# Nanobody variants against a thioredoxin-like protein

The target is a thioredoxin-like fold domain-containing protein from the Bacteroidota/Chlorobiota group.

Target sequence: MVSVKVQYFRGCPNSDEMLRRVKEAIKDLPNIEYYEELIETEEKARQVGFRGSPTLLINGKDFEGIPIPPVASLSCRVYLKGLPKVEEIRNRILELINQ

Starting nanobody, numbered sequentially along the chain: QLQLQESGPGLVKPSETLSLTCTVSGGSIDTFGYLWSWIRQPPGKGLEWIGHIGHRGTTKYNPSLKNRVTISVDTSKNQFSLKLSSVTAADTAVYYCARGWAVSLELDSRGQGTLVTVSS

Here is the predicted structure of the unmutated complex.
Amino acid sequence: MVSVKVQYFRGCPNSDEMLRRVKEAIKDLPNIEYYEELIETEEKARQVGFRGSPTLLINGKDFEGIPIPPVASLSCRVYLKGLPKVEEIRNRILELINQ
Amino acid sequence: QLQLQESGPGLVKPSETLSLTCTVSGGSIDTFGYLWSWIRQPPGKGLEWIGHIGHRGTTKYNPSLKNRVTISVDTSKNQFSLKLSSVTAADTAVYYCARGWAVSLELDSRGQGTLVTVSS
């Protein structure tokens, strides 16, 4: 069973596209627990160690491997090289399923 | 090659307005399909999106900045600008201008960055 969670804040530019890519990546995969977590307050951002919107967590680990920030806040995350591609997301999950 | 260069004051007093200009060379700011963006990196944090403007003047802003942001474009000078009002110490950061694709929001060009300190 692989946990896949997208943490997001509405109004950030990458949020909708991350949700679309993740859903496409997992749609035919077995043993997925999929979650969408809307982060809409500074309090919630602090509680969950929010890295900014969107954040993709697979088994609780950030897809790009950045750590929980020392000061978590409600923010829009920048992906310098763009969001992970659908096939990159799928391959990461397949590696975990095949463990 | 497209080049972006930030300019503006490096020190701003609290409650005043932070104002930066990005000068674009090696390409036109009026090019379809791109978004002209301001991003920043506060101390101890990752890169944060401030907002962007499209070639026809359509803007979108980070809602956590509470309507303090204005981004504008001057096509005759091939420039776009940031105004961030009512600044506090929390607005101290390295500020970058950048170009990205409208569809993917991938950034393909970014300026060198300029440190802006908010201090009395």

Every structure and every effect on binding here is computed, not measured, and reflects how a predictive model judges the interface.

## Round 1: p.Glu106Gly

Q: What happens when Glu106, in the binder's CDR3 loop, becomes glycine?

A: The variant is predicted to bind worse. Glu106 rests against target Lys81 and Gly82, and with glycine the binder can no longer be placed reliably. In this sequence, the glutamate may help steady the loop. The starting design remains the parent, the best design so far.

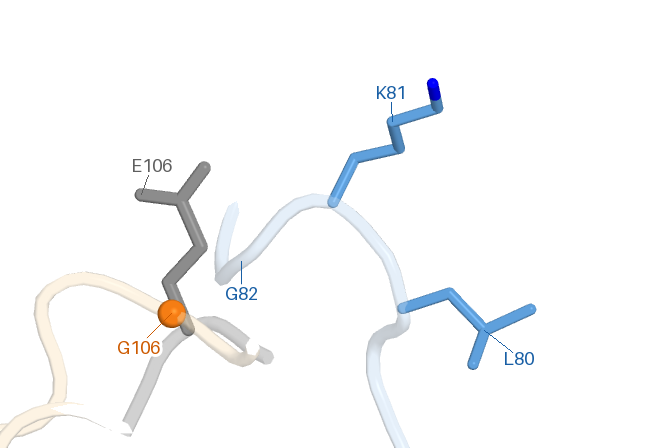
The p.Glu106Gly variant on the parent's pose near target Leu80, Lys81 and Gly82, with old side chains in gray, new in orange and target residues in blue. The close-ups each come from a single predicted structure, whose polar contacts are dashed; only those that persist from model to model count as bonds in the text.

## Round 2: p.Leu105Phe

Q: Next door in CDR3, how does phenylalanine compare with Leu105?

A: Predicted binding is essentially unchanged. Both side chains lie against target Pro13, so the aromatic ring seems to add little to a nonpolar contact that leucine already makes. The parent keeps Leu105.

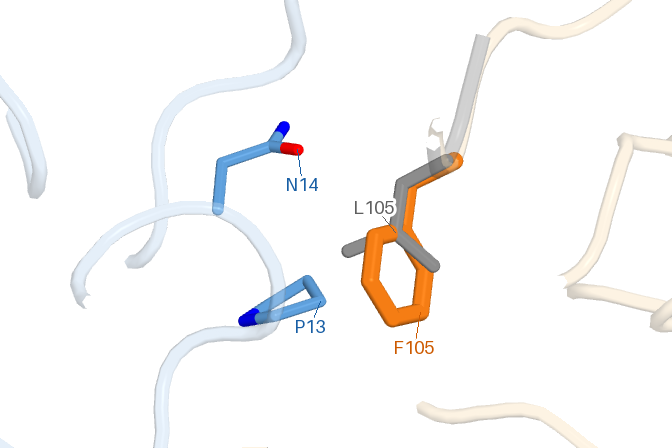
The p.Leu105Phe swap beside target Pro13 and Asn14.

## Round 3: p.Glu106Tyr

Q: What does tyrosine do in place of binder Glu106?

A: Predicted affinity falls. The parent's contacts with target Lys81 and Gly82 give way to a complex too uncertain to interpret. A bulky ring may be hard to fit against this target loop, and the swap is dropped.

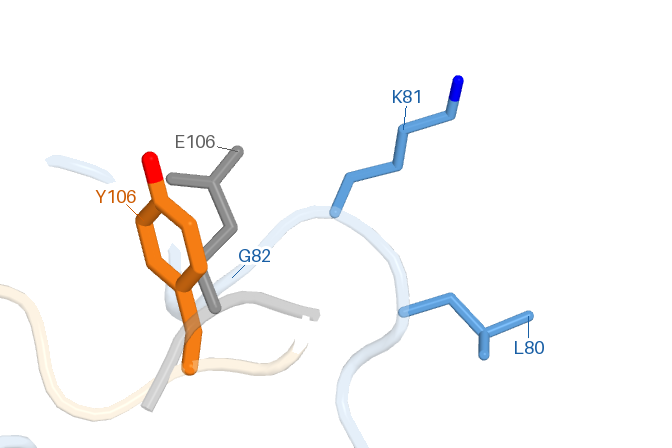
The p.Glu106Tyr variant laid onto the parent's pose, with target Leu80, Lys81 and Gly82.

## Round 4: p.Trp101Arg

Q: Aromatic Trp101 in CDR3 becomes a positively charged arginine. How does the design fare?

A: It is predicted to bind better. Neither residue touches the target consistently, but binder Leu107 gains a backbone-to-backbone hydrogen bond with target Leu80. The effect is probably indirect, through the shape CDR3 adopts. This variant becomes the parent.

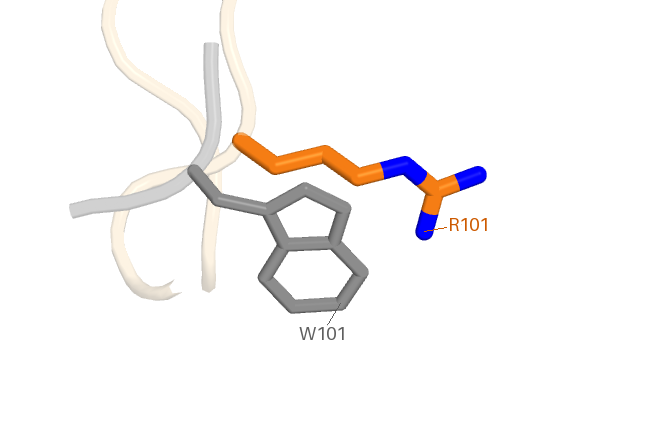
The p.Trp101Arg swap, with no target residue close enough to draw.

## Round 5: p.Glu106Val

Q: With Arg101 in the binder, what follows from changing Glu106 to valine?

A: Predicted binding is reduced. Glu106 leans on target Lys81 in this parent, whereas valine only grazes target Leu80 and Gly82. Binder Lys45 gains a hydrogen bond to the backbone of target Val71, but the bond between binder Leu107 and target Leu80 disappears. Valine branches close to the main chain, which may distort that neighboring bond. The parent stands.

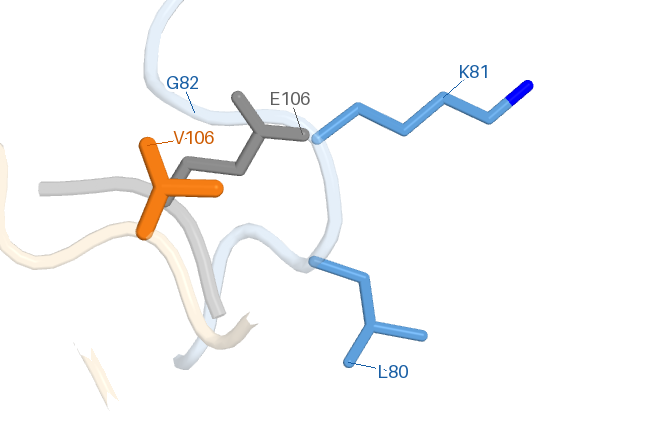
The p.Glu106Val swap beside target Leu80, Lys81 and Gly82.

## Round 6: p.Glu106Gly

Q: What does glycine at binder position 106 do now that the parent carries Arg101?

A: Predicted affinity rises sharply. The glutamate's contact with target Lys81 is replaced by light touches along target Tyr79, Leu80, Lys81 and Gly82. Elsewhere, binder Val103 settles against target Pro13 and Asn14, and binder Pro63 against target Cys12. Glycine's small size and flexibility plausibly let CDR3 sit closer.

The same swap diminishes predicted binding in round 1, where the parent differs only at position 101, so the benefit depends on that residue. Gly106 joins Arg101 in the new parent.

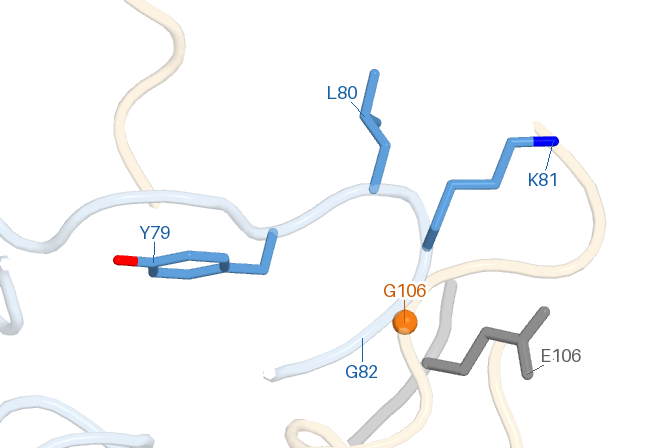
The p.Glu106Gly swap alongside target Tyr79, Leu80, Lys81 and Gly82.

## Round 7: p.Val103Ser

Q: How does the binder respond when Val103 in CDR3 becomes a small, polar serine?

A: It is predicted to bind much worse. Serine keeps neither of valine's contacts with target Pro13 and Asn14, and binder Ser104 loses its backbone hydrogen bonds to target Asn14 and Leu83. Binder Leu105 now meets target Asn14 and Glu17, suggesting that the loop rearranges without valine's nonpolar anchor. Val103 stays.

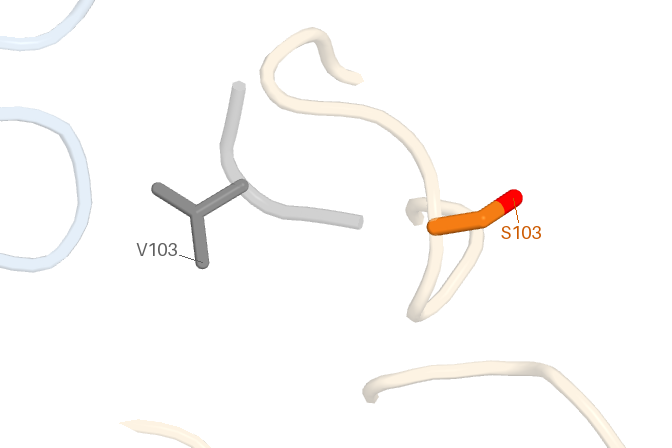
The p.Val103Ser swap, with the parent laid onto the variant's pose and no target residue drawn.

## Round 8: p.Ser104Thr

Q: Threonine adds one methyl group to Ser104 in CDR3. What is the effect?

A: The swap is predicted to diminish binding greatly. Ser104 nestles against target Leu83, and its backbone hydrogen-bonds to target Asn14 and Leu83. Threonine holds no lasting contact, and binder Val103 also parts from target Asn14. There may be no room for a branched side chain where the backbones come so close. The parent is unchanged.

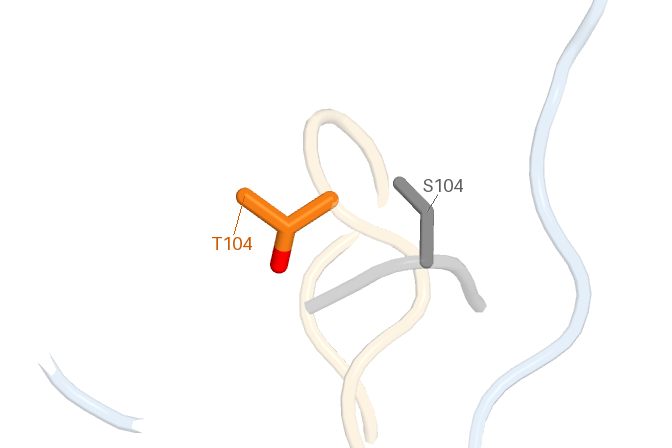
The p.Ser104Thr swap, with the parent overlaid on the variant's pose and no target residue drawn.

## Round 9: p.Leu107Tyr

Q: What comes of replacing Leu107 in CDR3 with tyrosine?

A: Predicted binding is improved. Tyrosine retains leucine's backbone hydrogen bond with target Leu80 and adds packing against target Val78 and Leu80. Its broad ring probably covers this hydrophobic patch well enough to outweigh a lost contact between binder Lys45 and target Val71. Tyr107 is carried forward with Arg101 and Gly106.

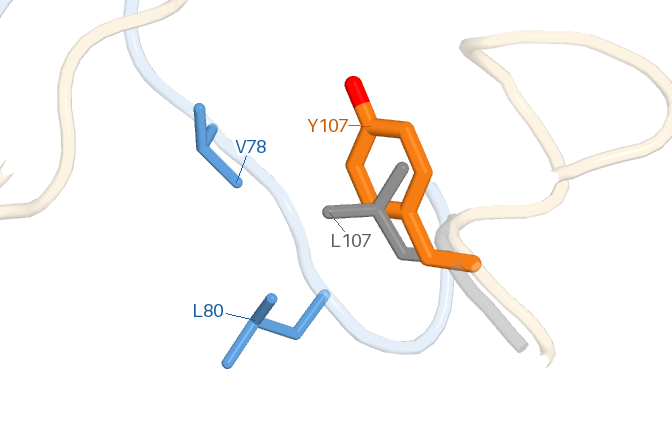
The p.Leu107Tyr swap beside target Val78 and Leu80.

## Round 10: p.Leu105Met

Q: How does unbranched methionine compare with binder Leu105?

A: Predicted affinity holds about level. In this parent, Leu105 only brushes target Lys81 and Gly82, and methionine does the same. So slight a contact probably cannot distinguish the two. The parent keeps leucine.

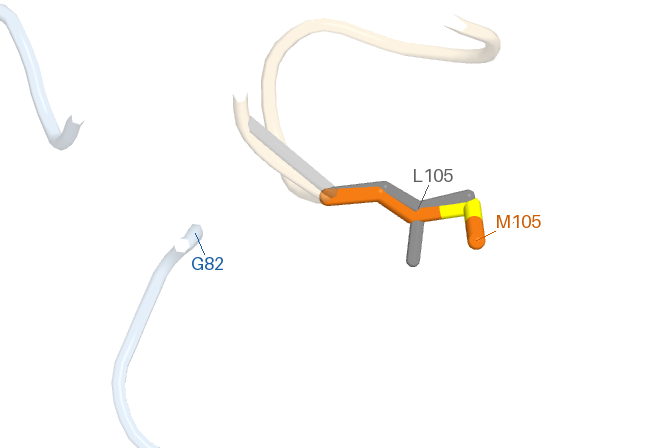
The p.Leu105Met swap near target Gly82.

## Round 11: p.Tyr107Pro

Q: What happens when proline replaces binder Tyr107?

A: The variant is predicted to bind worse. Proline still touches target Leu80 but loses target Val78. The backbone bond to Leu80 also goes, consistent with proline's lack of an amide hydrogen. A new backbone bond between binder Leu105 and target Gly82, and renewed contact between binder Lys45 and target Val71, may soften the loss. Tyr107 is retained.

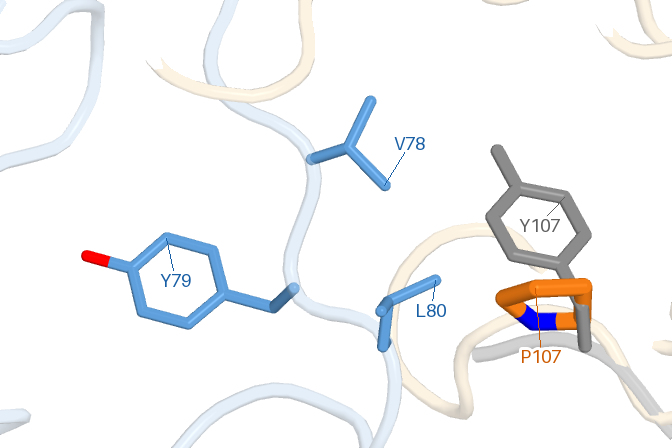
The p.Tyr107Pro swap with target Val78, Tyr79 and Leu80.

## Round 12: p.Tyr107Gln

Q: And if binder Tyr107 becomes glutamine?

A: Predicted affinity falls steeply. Tyrosine covers target Val78 and Leu80, while the glutamine variant yields no dependable complex from which to read contacts. A flexible, polar amide is presumably a poor match for those two hydrophobic residues. The swap is set aside.

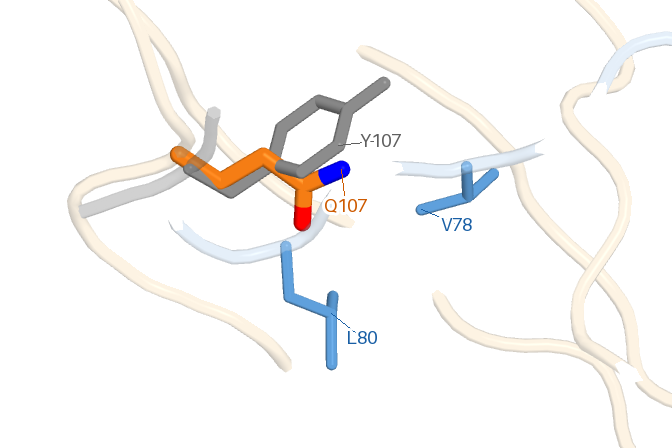
The p.Tyr107Gln variant laid onto the parent's pose, with target Val78 and Leu80.

## Round 13: p.Asp30Asn

Q: In CDR1, changing Asp30 to asparagine removes a negative charge. What follows?

A: Predicted binding is about the same. Neither residue makes a sustained contact with the target, so this charge appears to matter little to the interface. The parent keeps Asp30.

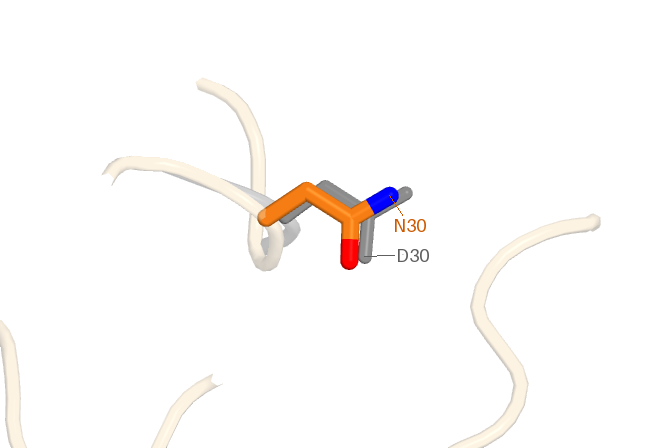
The p.Asp30Asn swap, with no target residue near enough to show.

## Round 14: p.Val103Lys

Q: What does a long, charged lysine do in place of binder Val103?

A: Predicted binding is greatly reduced. Lysine does not take over valine's seat on target Pro13 and Asn14. Binder Ser104 also loses its hydrogen bonds to target Asn14 and Leu83, along with its packing against Leu83. As with serine, the site seems to need a compact nonpolar group to hold the neighboring backbone in place. The parent stands.

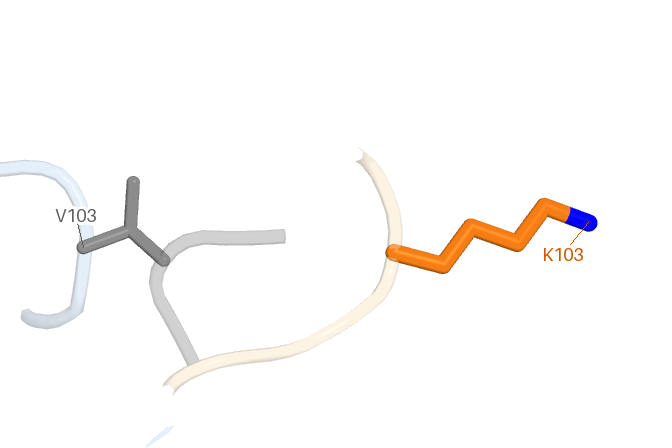
The p.Val103Lys swap, with the parent superimposed on the variant's pose and no target residue drawn.

## Round 15: p.Val103Thr

Q: Threonine has nearly valine's shape, with a hydroxyl for one methyl. How does it fare at binder position 103?

A: This variant is predicted to bind far worse. The contacts with target Pro13 and Asn14 vanish, binder Ser104 again releases target Asn14 and Leu83, and binder Leu105 moves against target Glu17 and Leu83. Since size barely changes, polarity is the likeliest problem shared by serine, lysine and threonine. Valine is kept.

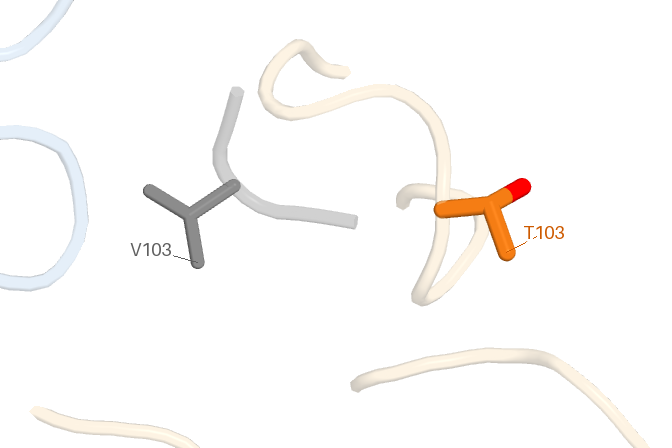
The p.Val103Thr swap, with the parent placed on the variant's pose and no target residue drawn.

## Round 16: p.Gly106Ile

Q: What is the result of exchanging binder Gly106 for isoleucine?

A: Predicted affinity falls a long way. Isoleucine presses against target Lys81 and Gly82, which glycine only skims, and binder Leu105 reaches target Pro13. However, binder Val103 loses target Pro13 and Asn14, and binder Ser104 loses its bond to Asn14. Bulk here seems to buy local contact by displacing the rest of the loop. Gly106 remains.

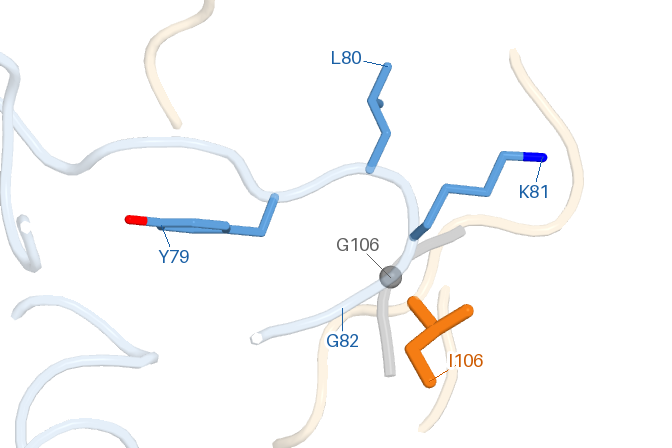
The p.Gly106Ile swap alongside target Tyr79, Leu80, Lys81 and Gly82.

## Round 17: p.Leu105Gln

Q: How does polar glutamine compare with binder Leu105?

A: Predicted binding hardly moves. Glutamine touches target Lys81 and Gly82 as lightly as leucine does, although binder Tyr107 loses its contact with target Val78. Together with phenylalanine and methionine, this suggests that position 105 tolerates varied chemistry. The swap is not adopted.

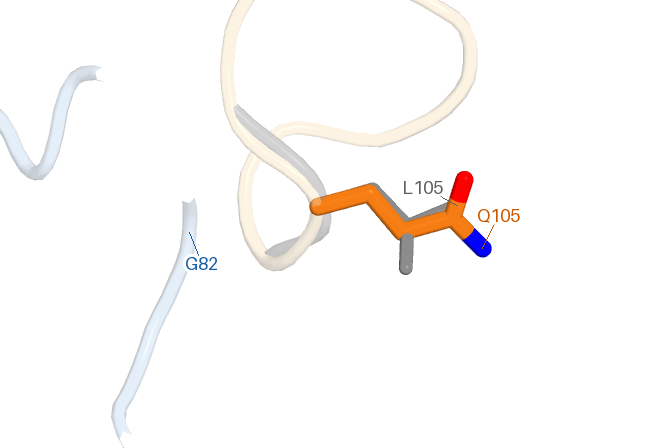
The p.Leu105Gln swap near target Gly82.

## Round 18: p.Tyr107Ala

Q: What happens with alanine in place of binder Tyr107?

A: The swap is predicted to diminish binding severely. Alanine preserves the backbone hydrogen bond with target Leu80 but gives up the packing against target Val78 and Leu80, and binder Val103 slips off target Asn14. The hydrogen bond alone apparently cannot stand in for a large side chain covering the patch. The parent keeps tyrosine.

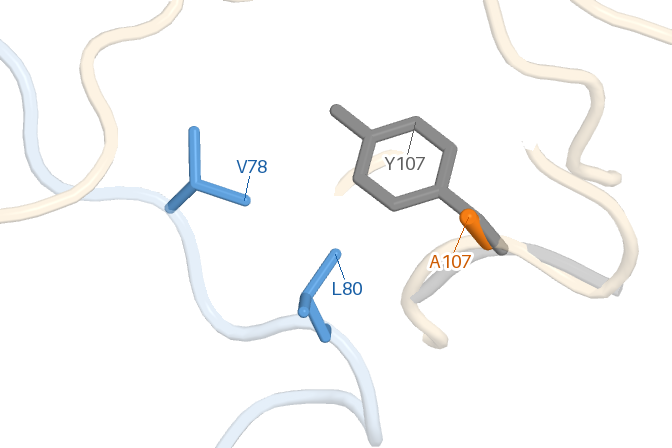
The p.Tyr107Ala swap beside target Val78 and Leu80.

## Round 19: p.Lys60Gln

Q: In CDR2, Lys60 becomes an uncharged glutamine. How does the design respond?

A: It is predicted to bind much worse. Lysine lies lightly against target Gly11 and Pro13, while glutamine sits more firmly on Pro13. The binder shifts on the target, separating its Val103 from target Pro13 and Asn14 and breaking the bond from its Ser104 to Asn14. Lysine's faint contacts do not explain why the pose moves. Lys60 stays.

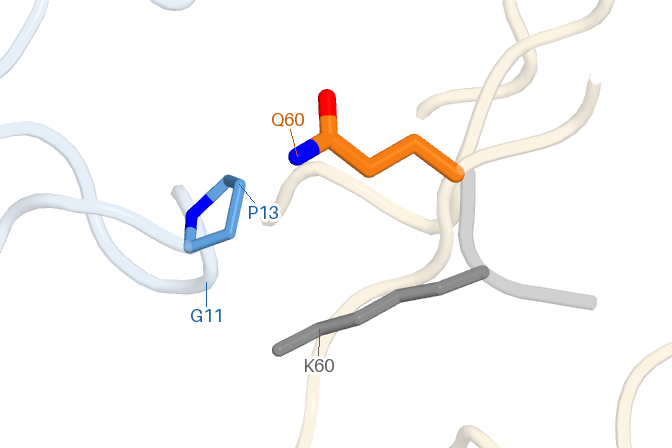
The p.Lys60Gln swap beside target Gly11 and Pro13.

## What this target wants from a binder

The best design is the round 9 variant, carrying p.Trp101Arg, p.Glu106Gly and p.Leu107Tyr. It is predicted to bind far better than the starting nanobody.

Final sequence: QLQLQESGPGLVKPSETLSLTCTVSGGSIDTFGYLWSWIRQPPGKGLEWIGHIGHRGTTKYNPSLKNRVTISVDTSKNQFSLKLSSVTAADTAVYYCARGRAVSLGYDSRGQGTLVTVSS

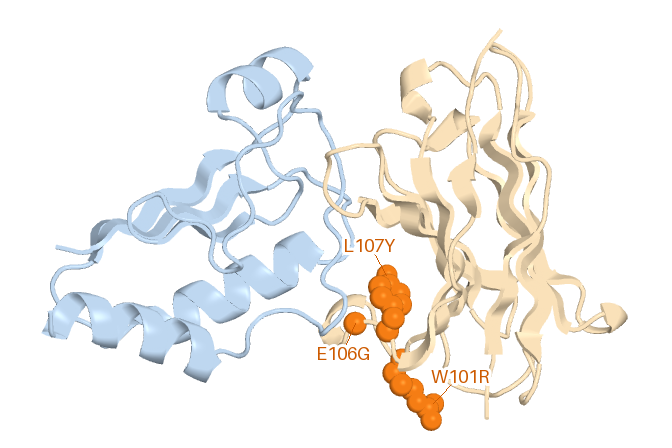
The whole final complex, with the target pale blue, the binder pale orange and the side chains that differ from the start as orange spheres.

The predictions favor a binder that pairs its backbone with the target's loop from Cys76 to Leu83 and covers the nonpolar side chains nearby. In the framework, Leu47 and Trp49 form backbone hydrogen bonds with target Val78 and Cys76, respectively. Binder Ile39, Lys45, Glu48, Asn62, Pro63, Ser64 and Arg110 complete that surface, though no swap tests any of these framework positions.

In CDR3, the predictions favor compact, nonpolar Val103 against target Pro13 and Asn14, and small, unbranched Ser104 with its backbone bonded to target Asn14 and Leu83. They also favor a broad ring, Tyr107, over target Val78 and Leu80. Glycine is preferred at binder position 106 when position 101 is arginine, but not when it is tryptophan. Binder positions 30 and 105 accept the swaps tried.

The changes to avoid in the binder, by these predictions, are polar side chains at 103, branching at 104, bulky hydrophobic residues at 106, and alanine, glutamine or proline at 107. Lys60 is also best kept, however slight its modelled contacts appear.